Engineer: The target is a peptidase from Gammaproteobacteria: MTYCLAACVDDGLVFVSDSRTNAGIDQLGVNSKMHAFTDLPGRFFTLLSAGNLATTQAVVARLRRDIRENAKTSLATLDRIRDAADYVGTINRKIVEKYGIESAEEEFVPSADFVFGGQIGTHPHALFHIYAQGNHISSTSMVPFLQIGEQKYGRPILDRIVQMRSSLETAALCGLVSMDSTMRSNASVGPPIELMMYRASSTAPPIHIVYGEDHPYLRTIRESWAVNIRRAFDELPPISLPEGSVHLVDS

The starting binder is a nanobody: QVQLVESGGGLVQAGGSLRLSCAASGSSFSIEEVGWYRQAPGKQRELVATIVLDIFTDYADSVKGRFTISRDNAKNTVYLQMNSLKPEDTAVYYCRHTEYLVRGEKSYWGQGTQVTVSS

Computed backbone of the complex, before any changes:
């Protein structure tokens, strides 16, 4: 199982991913789900992956090979971020189609989806969810984040905290709390946890941090969140009960 | 460490066939891209064919329909079947193993094997 999220705020982009994979029934492994393209002058991209591992690896290999071999169309040559999302989607669709034809006896769905984001030159930074069929949707000002994989345990935290005007640091911290909440509820999501922070239109390199198993900082966040959530709950008004209408028995 | 050894090159008449092999030691091919490149005298090295895992193949336009890349994971070996060879296919052929990282890649090259196609 996978959980990846990204946020698109005014100041830039944040990407958070887990590294746990299923290689079959009841098998757990470690594989990075974050793929960054940071060596392209005037360009930044990061791709988060979910779904069939062979499909996602093939998509990433093609994206990197097109850059390396100076293909006419690549992340190095496209002029607009939406066209880059279209290109990634086209590759994903074609690989899913080819894999499905050549792997008829496989027990798993060969599909994959991605969160793809970046910035080209002076154009606005953006974030897209790319589907197995190759289509995509973008983040919005009202919902400035996207998720793939196990979304339901991490969504409420993002909904409450992340806004377009949030600092990059606030979005990053919220992403880590969202990841922690998901790991607490789903054992198939786990470390290493990767964080990428890209400040829009900055010449500074993006920040990439890998948090291993039982990392002290993540432990501090987890412990602080647990204490503060309990305290917030304890400070709620007591449950309001109708007078004379409650007949609770030991059941 | 990955070590790559190419074999199967030689001299062949135009229209003939050769099968190149790239044997790897020290790692599994299960997650990597393997490519065949060629370099003719006085020219830049060019990509000929790639395979990712054992099913996602791609070819340069100049060799489509004539060359086939394949992989035998049990032997850690990748093959290039070259049919209908032309004098323009004369080159040193190299295999390349690429491991992709979160940022960037590691590549390993073989020593090369000469293919000469006589007219």
């Amino acid at each position: 199982m996978t959980y990846c999220l990204a946020a698109c705020v005014d100041d830039g982009l944040v990407f958070v991913s887990d590294s746990r994979t299923n290689a079959g029934i009841d098998q757990l492994g470690v594989n990075s789900k974050m793929h960054a393209f940071t060596d392209l002058p005037g360009r930044f991209f990061t791709l988060l992956s979910a779904g069939n591992l062979a499909t996602t690896q093939a998509v990433v290999a093609r994206l990197r090979r097109d850059i390396r071999e100076n293909a006419k169309t690549s992340l190095a040559t496209l002029d607009r971020i939406r066209d880059a999302a279209d290109y990634v989607g086209t590759i994903n669709r074609k690989i899913v189609e080819k894999y499905g034809i050549e792997s008829a006896e496989e027990e798993f769905v060969p599909s994959a989806d991605f969160v793809f984001g970046g910035q080209i030159g002076t154009h606005p930074h953006a974030l897209f969810h790319i589907y197995a069929q190759g289509n995509h949707i973008s983040s919005t000002s009202m919902v400035p984040f996207l998720q793939i994989g196990e979304q339901k345990y991490g969504r409420p935290i993002l909904d409450r905290i992340v806004q377009m005007r949030s600092s990059l640091e606030t979005a990053a911290l919220c992403g880590l709390v969202s990841m922690d909440s998901t790991m607490r509820s789903n054992a198939s999501v786990g470390p290493p946890i990767e964080l990428m922070m890209y400040r829009a239109s900055s010449t500074a390199p993006p920040i990439h941090i890998v948090y291993g198993e039982d990392h002290p900082y993540l432990r501090t966040i987890r412990e602080s969140w647990a204490v503060n959530i309990r305290r917030a709950f304890d400070e709620l008004p007591p449950i309001s009960l109708p007078e004379g209408s409650v007949h609770l028995v030991d059941s | 460490q990955v070590q790559l050894v190419e074999s199967g090159g030689g001299l062949v008449q135009a229209g003939g066939s050769l099968r190149l092999s790239c044997a790897a030691s020290g790692s599994s091919f299960s997650i990597e891209e393997v490519g065949w490149y060629r370099q003719a005298p006085g020219k830049q090295r060019e990509l000929v064919a790639t395979i990712v895992l054992d099913i996602f193949t791609d070819y340069a336009d100049s060799v489509k329909g004539r060359f086939t890349i394949s992989r035998d994971n049990a032997k850690n070996t990748v093959y290039l079947q070259m049919n209908s060879l032309k004098p323009e296919d004369t080159a040193v052929y190299y295999c390349r193993h690429t491991e992709y990282l979160v940022r960037g890649e590691k590549s390993y090259w073989g020593q090369g094997t000469q293919v000469t196609v006589s007219s």

With both chains numbered sequentially, where does it sit?

Analyst: Along the target helix bearing Ala58, Ala61, Arg62, Arg64, Arg65 and Arg68. The binder's Glu33, Asp58 and Glu105 form salt bridges there, CDR2 covers the alanines, and CDR3 reaches target Met34, Ala36 and His208. All structures and outcomes here are predictions and may not reflect real binding.

Engineer: Up, down or flat: how do Val52Leu, Leu53Met, Tyr100Trp and Gly104Tyr affect predicted binding?

Analyst: Down. Trp100 touches target Arg64 but lacks the tyrosine's hydrogen bond to Arg68, and binder Glu33 loses its bridge to target Arg65. Leu52 reaches target Arg62, Met53 moves from target Ala54 to Ala58, and Tyr104 finds no lasting partner.

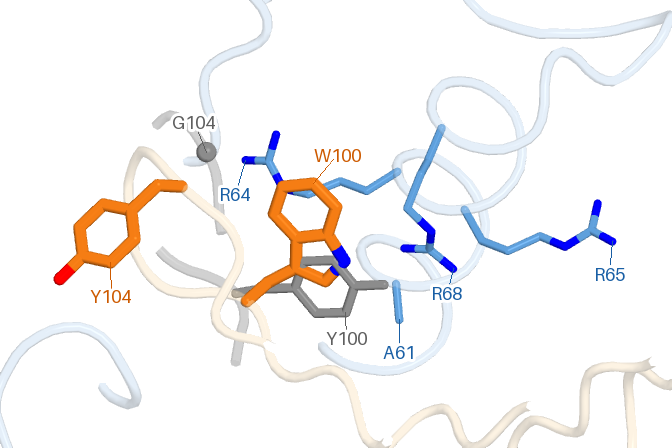
Tyr100Trp and Gly104Tyr near target Arg64 and Arg68, with old side chains gray, new ones orange and target residues blue. Each close-up shows one of several predicted models, with close polar atoms joined by dashes; only those that persist from model to model count as bonds in the text.

Engineer: What affinity change is expected from just Tyr100Trp and Gly104Tyr?

Analyst: A large decrease, with no reliable placement of the binder. The added CDR3 bulk may fit poorly by target Arg64, and the previous design's CDR2 mutations apparently soften the damage.

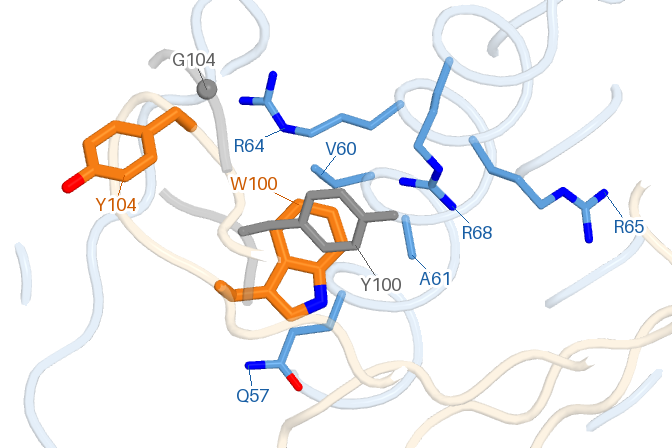
Tyr100Trp and Gly104Tyr near target Ala61, Arg64 and Arg68.

Engineer: Classify Leu53Glu, Ile55Val, Arg96Asp and Gly104Tyr together: predicted to enhance affinity, reduce it, or neither?

Analyst: Strongly affinity-reducing, with the binding position uncertain. The mutations alter contacts with target Ala54 and Tyr99, and put an acid where binder Arg96 paired with target Glu69. Repulsion is plausible, but no single cause is isolated.

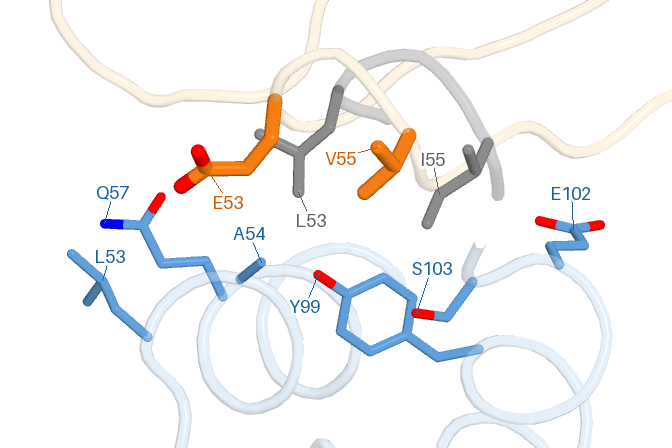
Ile55Val and Leu53Glu near target Ala54 and Tyr99.

Engineer: What happens to binding with Ile31Gln, Val52Tyr, Gly104Tyr and Glu105Gln?

Analyst: It is predicted to deteriorate sharply, leaving no trustworthy arrangement. Tyrosine may be too large for Val52's place against target Ala58 and Ala61, and glutamine removes the charge that paired with target Arg68.

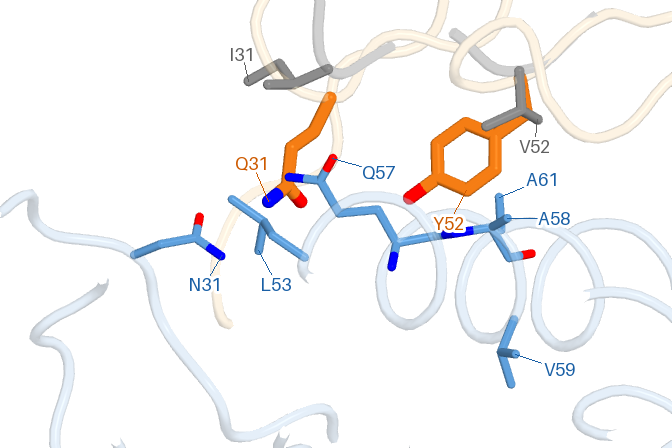
Val52Tyr and Ile31Gln, overlaid on the earlier pose, near target Gln57, Ala58 and Ala61.

Engineer: Does Glu105Tyr alone lose affinity?

Analyst: Yes, a great deal in the prediction, and the binder no longer settles convincingly. This lone mutation suggests that the salt bridge to target Arg68 matters, though the ring's bulk could also hurt.

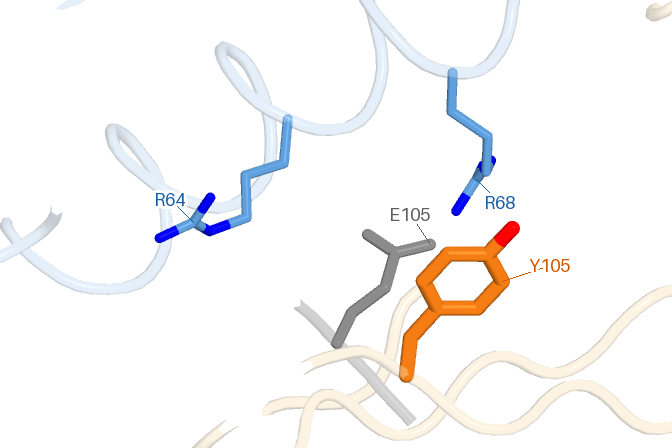
Glu105Tyr beside target Arg64 and Arg68.

Engineer: Is the design with Ile31Val, Asp58Gly, Arg96Asp and Leu101Pro better, worse or the same as the running best?

Analyst: Far worse, as modelled, with no dependable docking. Asp58's bridges to target Arg62 and Arg65 cannot survive, nor can Arg96's to target Glu69. Proline may also distort the backbone that hydrogen-bonds to target Arg64. The starting design remains the running best.

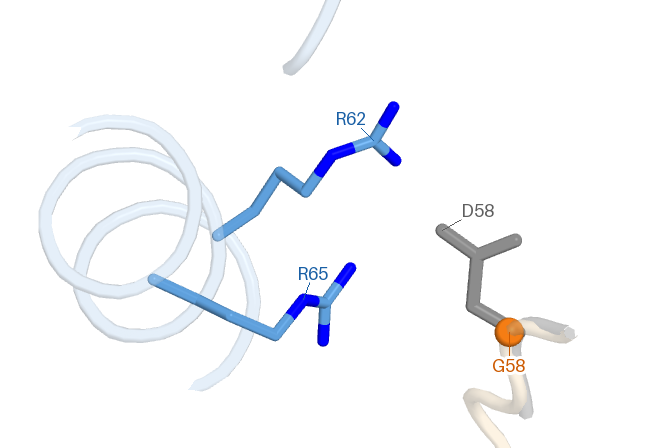
Asp58Gly, overlaid on the earlier pose, near target Arg62 and Arg65.

Engineer: Up, down or flat for Ser30Asn with Val102Thr?

Analyst: Up, by prediction, making this the running best. Threonine has valine's shape and keeps its contacts, while its hydroxyl allows hydrogen bonds to target Ser32, Glu194 and the Met34 backbone. Binder Arg103 also gains a bond to target His208. Position 30 stays off the interface, so threonine is the likelier cause.

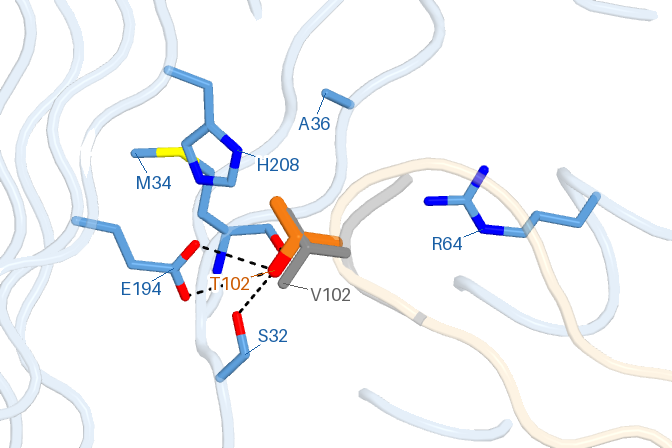
Val102Thr among target Ser32, Met34, Glu194 and His208.

Engineer: What affinity change is expected from Tyr100Glu?

Analyst: A decrease. Glutamate makes a salt bridge with target Arg64, but gives up the tyrosine's contact with Ala61 and hydrogen bond to Arg68. Binder Glu33 also loses its bridge to target Arg65. Here the new pairing seems not to cover those losses.

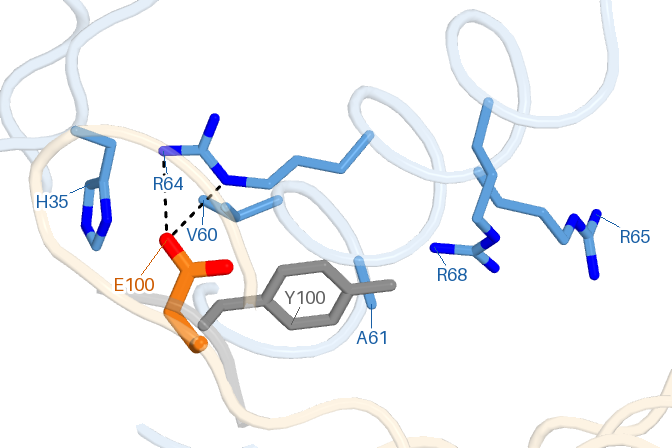
Tyr100Glu near target Ala61, Arg64 and Arg68.

Engineer: How would you classify Arg103Leu?

Analyst: Affinity-enhancing in the prediction, and it becomes the running best. Leucine still rests against target His208, but loses arginine's hydrogen bond there and its contact with Met196. Those contacts don't explain the gain; shedding a positive charge near an arginine-rich surface might.

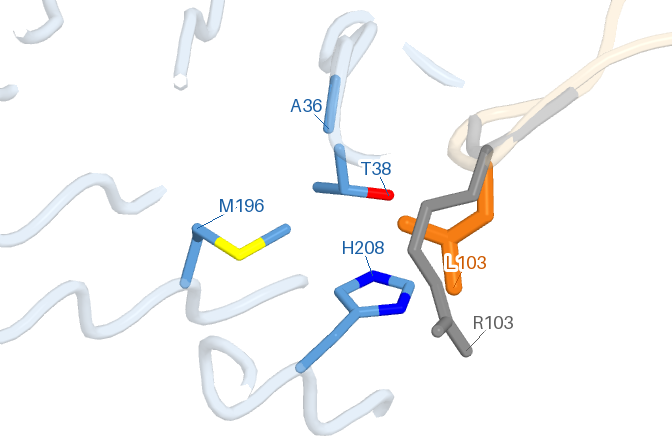
Arg103Leu near target Met196 and His208.

Engineer: What happens to binding with Leu53Ala and Tyr100Glu?

Analyst: It probably improves, and both are carried forward. The binder shifts, and Glu100 now hydrogen-bonds to target His35 and touches Val60, besides bridging to Arg64. Ala53 gives up leucine's contact with target Ala54. The smaller residue may let glutamate seat better than before, although Leu103 is also new since then.

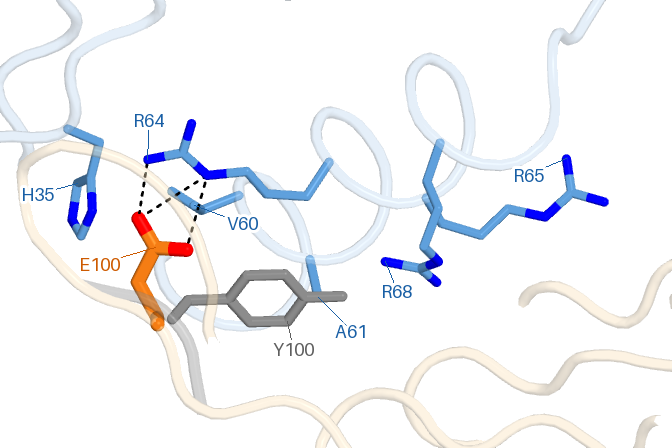
Tyr100Glu among target His35, Val60 and Arg64.

Engineer: Does Ala53Leu with Glu100His lose affinity?

Analyst: No, predicted affinity is about preserved, and the running best stands. The binder shifts again and Leu53 regains target Ala54. His100 loses target His35 but touches Ala61, and hydrogen-bonds to Arg64 in place of the salt bridge. The exchanges may roughly cancel.

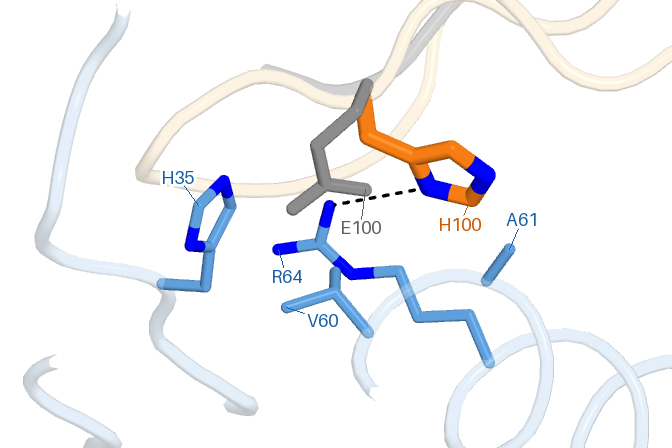
Glu100His near target His35, Val60, Ala61 and Arg64.

Engineer: Is Phe29Tyr with Gly104Ser better, worse or the same?

Analyst: About the same, as computed, so neither is kept. Position 29 makes no lasting contact, and serine, like glycine, only grazes target Ala36 and Arg64. Binder Thr102 loses its bond to the target's Met34 backbone at little apparent cost.

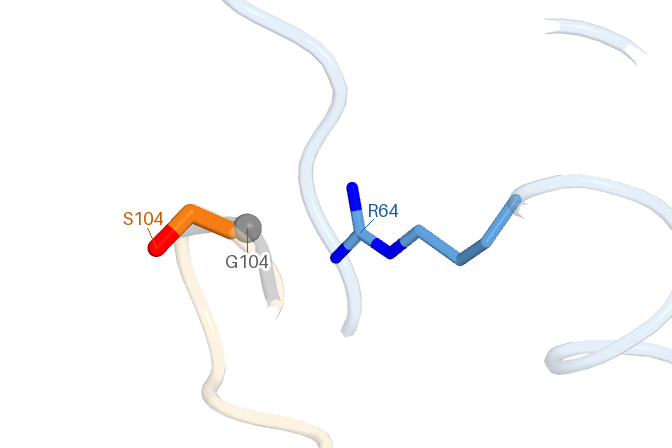
Gly104Ser beside target Arg64.

Engineer: Up, down or flat for Thr102Ile?

Analyst: Far down, in the prediction. Isoleucine merely brushes target Ser32, Met34, Glu194 and His208, and the hydrogen bonds at this position vanish, as does binder Leu101's to target Arg64. Since valine could sit here, extra size probably compounds the loss of the hydroxyl.

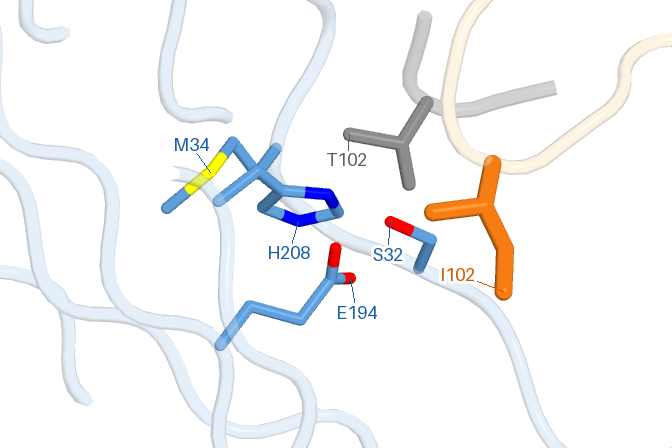
Thr102Ile among target Ser32, Met34, Glu194 and His208.

Engineer: What affinity change is expected from Ser28Gly with Thr98Val?

Analyst: A large decrease. Position 28 stays clear of the target, and either residue at 98 only skims target Arg68. Nearby, binder Glu100 and Thr102 loosen their hold on target His35 and Met34, but the contacts don't account for so large a drop.

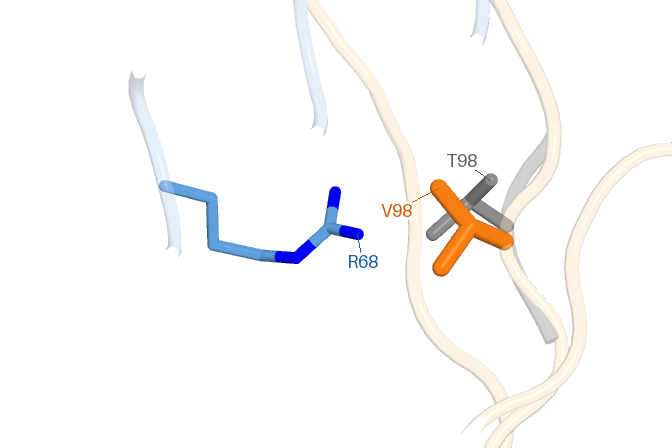
Thr98Val beside target Arg68.

Engineer: How would you classify Ser28Ile?

Analyst: Neutral for predicted affinity, so the running best stays. Neither side chain at this CDR1 position engages the target.

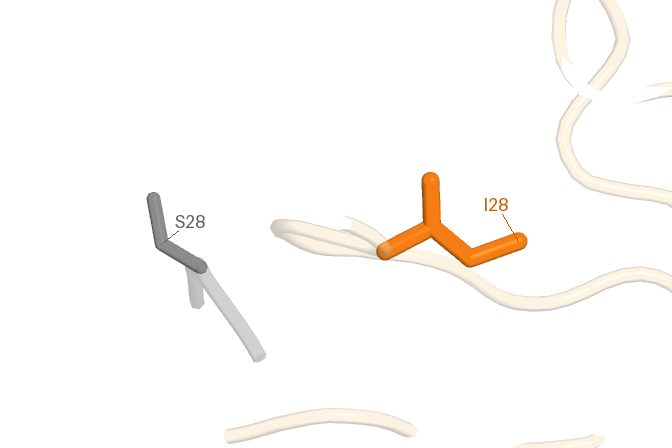
Ser28Ile, with the old binder overlaid on the new pose and no target residue close enough to draw.

Engineer: What happens to binding with Ser28Ile, Ile31Leu, Glu32Asp and Asp54Gly?

Analyst: It probably improves, and all four are kept. The binder shifts, and Leu31 lies against target Leu53, Ala54 and Gln57, where isoleucine had no stable contact. Asp32 lets go of target Gln57, Ile28 and Gly54 make no lasting contact, and binder Glu33 regains its bridge to target Arg65. The new nonpolar contact is a plausible contributor, but is not isolated.

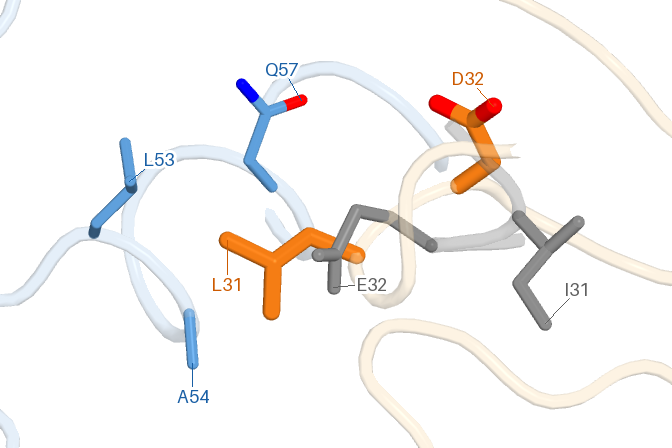
Ile31Leu and Glu32Asp near target Leu53, Ala54 and Gln57, with the old binder overlaid on the new pose.

Engineer: Which design is best overall?

Analyst: That last one, predicted to bind far better than the start, with a confidently modelled interface. It carries Ser28Ile, Ser30Asn, Ile31Leu, Glu32Asp, Leu53Ala, Asp54Gly, Tyr100Glu, Val102Thr and Arg103Leu.

Its sequence is: QVQLVESGGGLVQAGGSLRLSCAASGSIFNLDEVGWYRQAPGKQRELVATIVAGIFTDYADSVKGRFTISRDNAKNTVYLQMNSLKPEDTAVYYCRHTEELTLGEKSYWGQGTQVTVSS

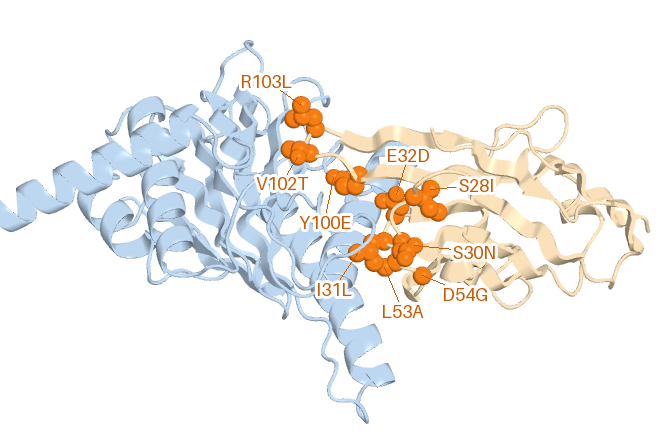
The final complex, with the target pale blue, the binder pale orange and side chains that differ from the start as orange spheres.

Engineer: What does this target want from a binder?

Analyst: The predictions favor acids facing its arginines: binder Glu33 and Asp58 at Arg65, and Glu33 and Glu105 at Arg68. Glu100 suits target Arg64 in a setting where it also reaches His35, though histidine does about as well alongside binder Leu53.

They favor a small hydroxyl-bearing residue at binder position 102, between target Ser32, Met34 and Glu194, and leucine over arginine at 103. Binder Leu31, Val52, Ile55 and Phe56 supply nonpolar cover for the target patch around Ala54, Ala58 and Tyr99.

They disfavor isoleucine at binder position 102, tyrosine at 105, and the pairing of Gly28 with Val98. Every design with Tyr104, Trp100 or Asp96 also fares worse, though none of those mutations appears alone.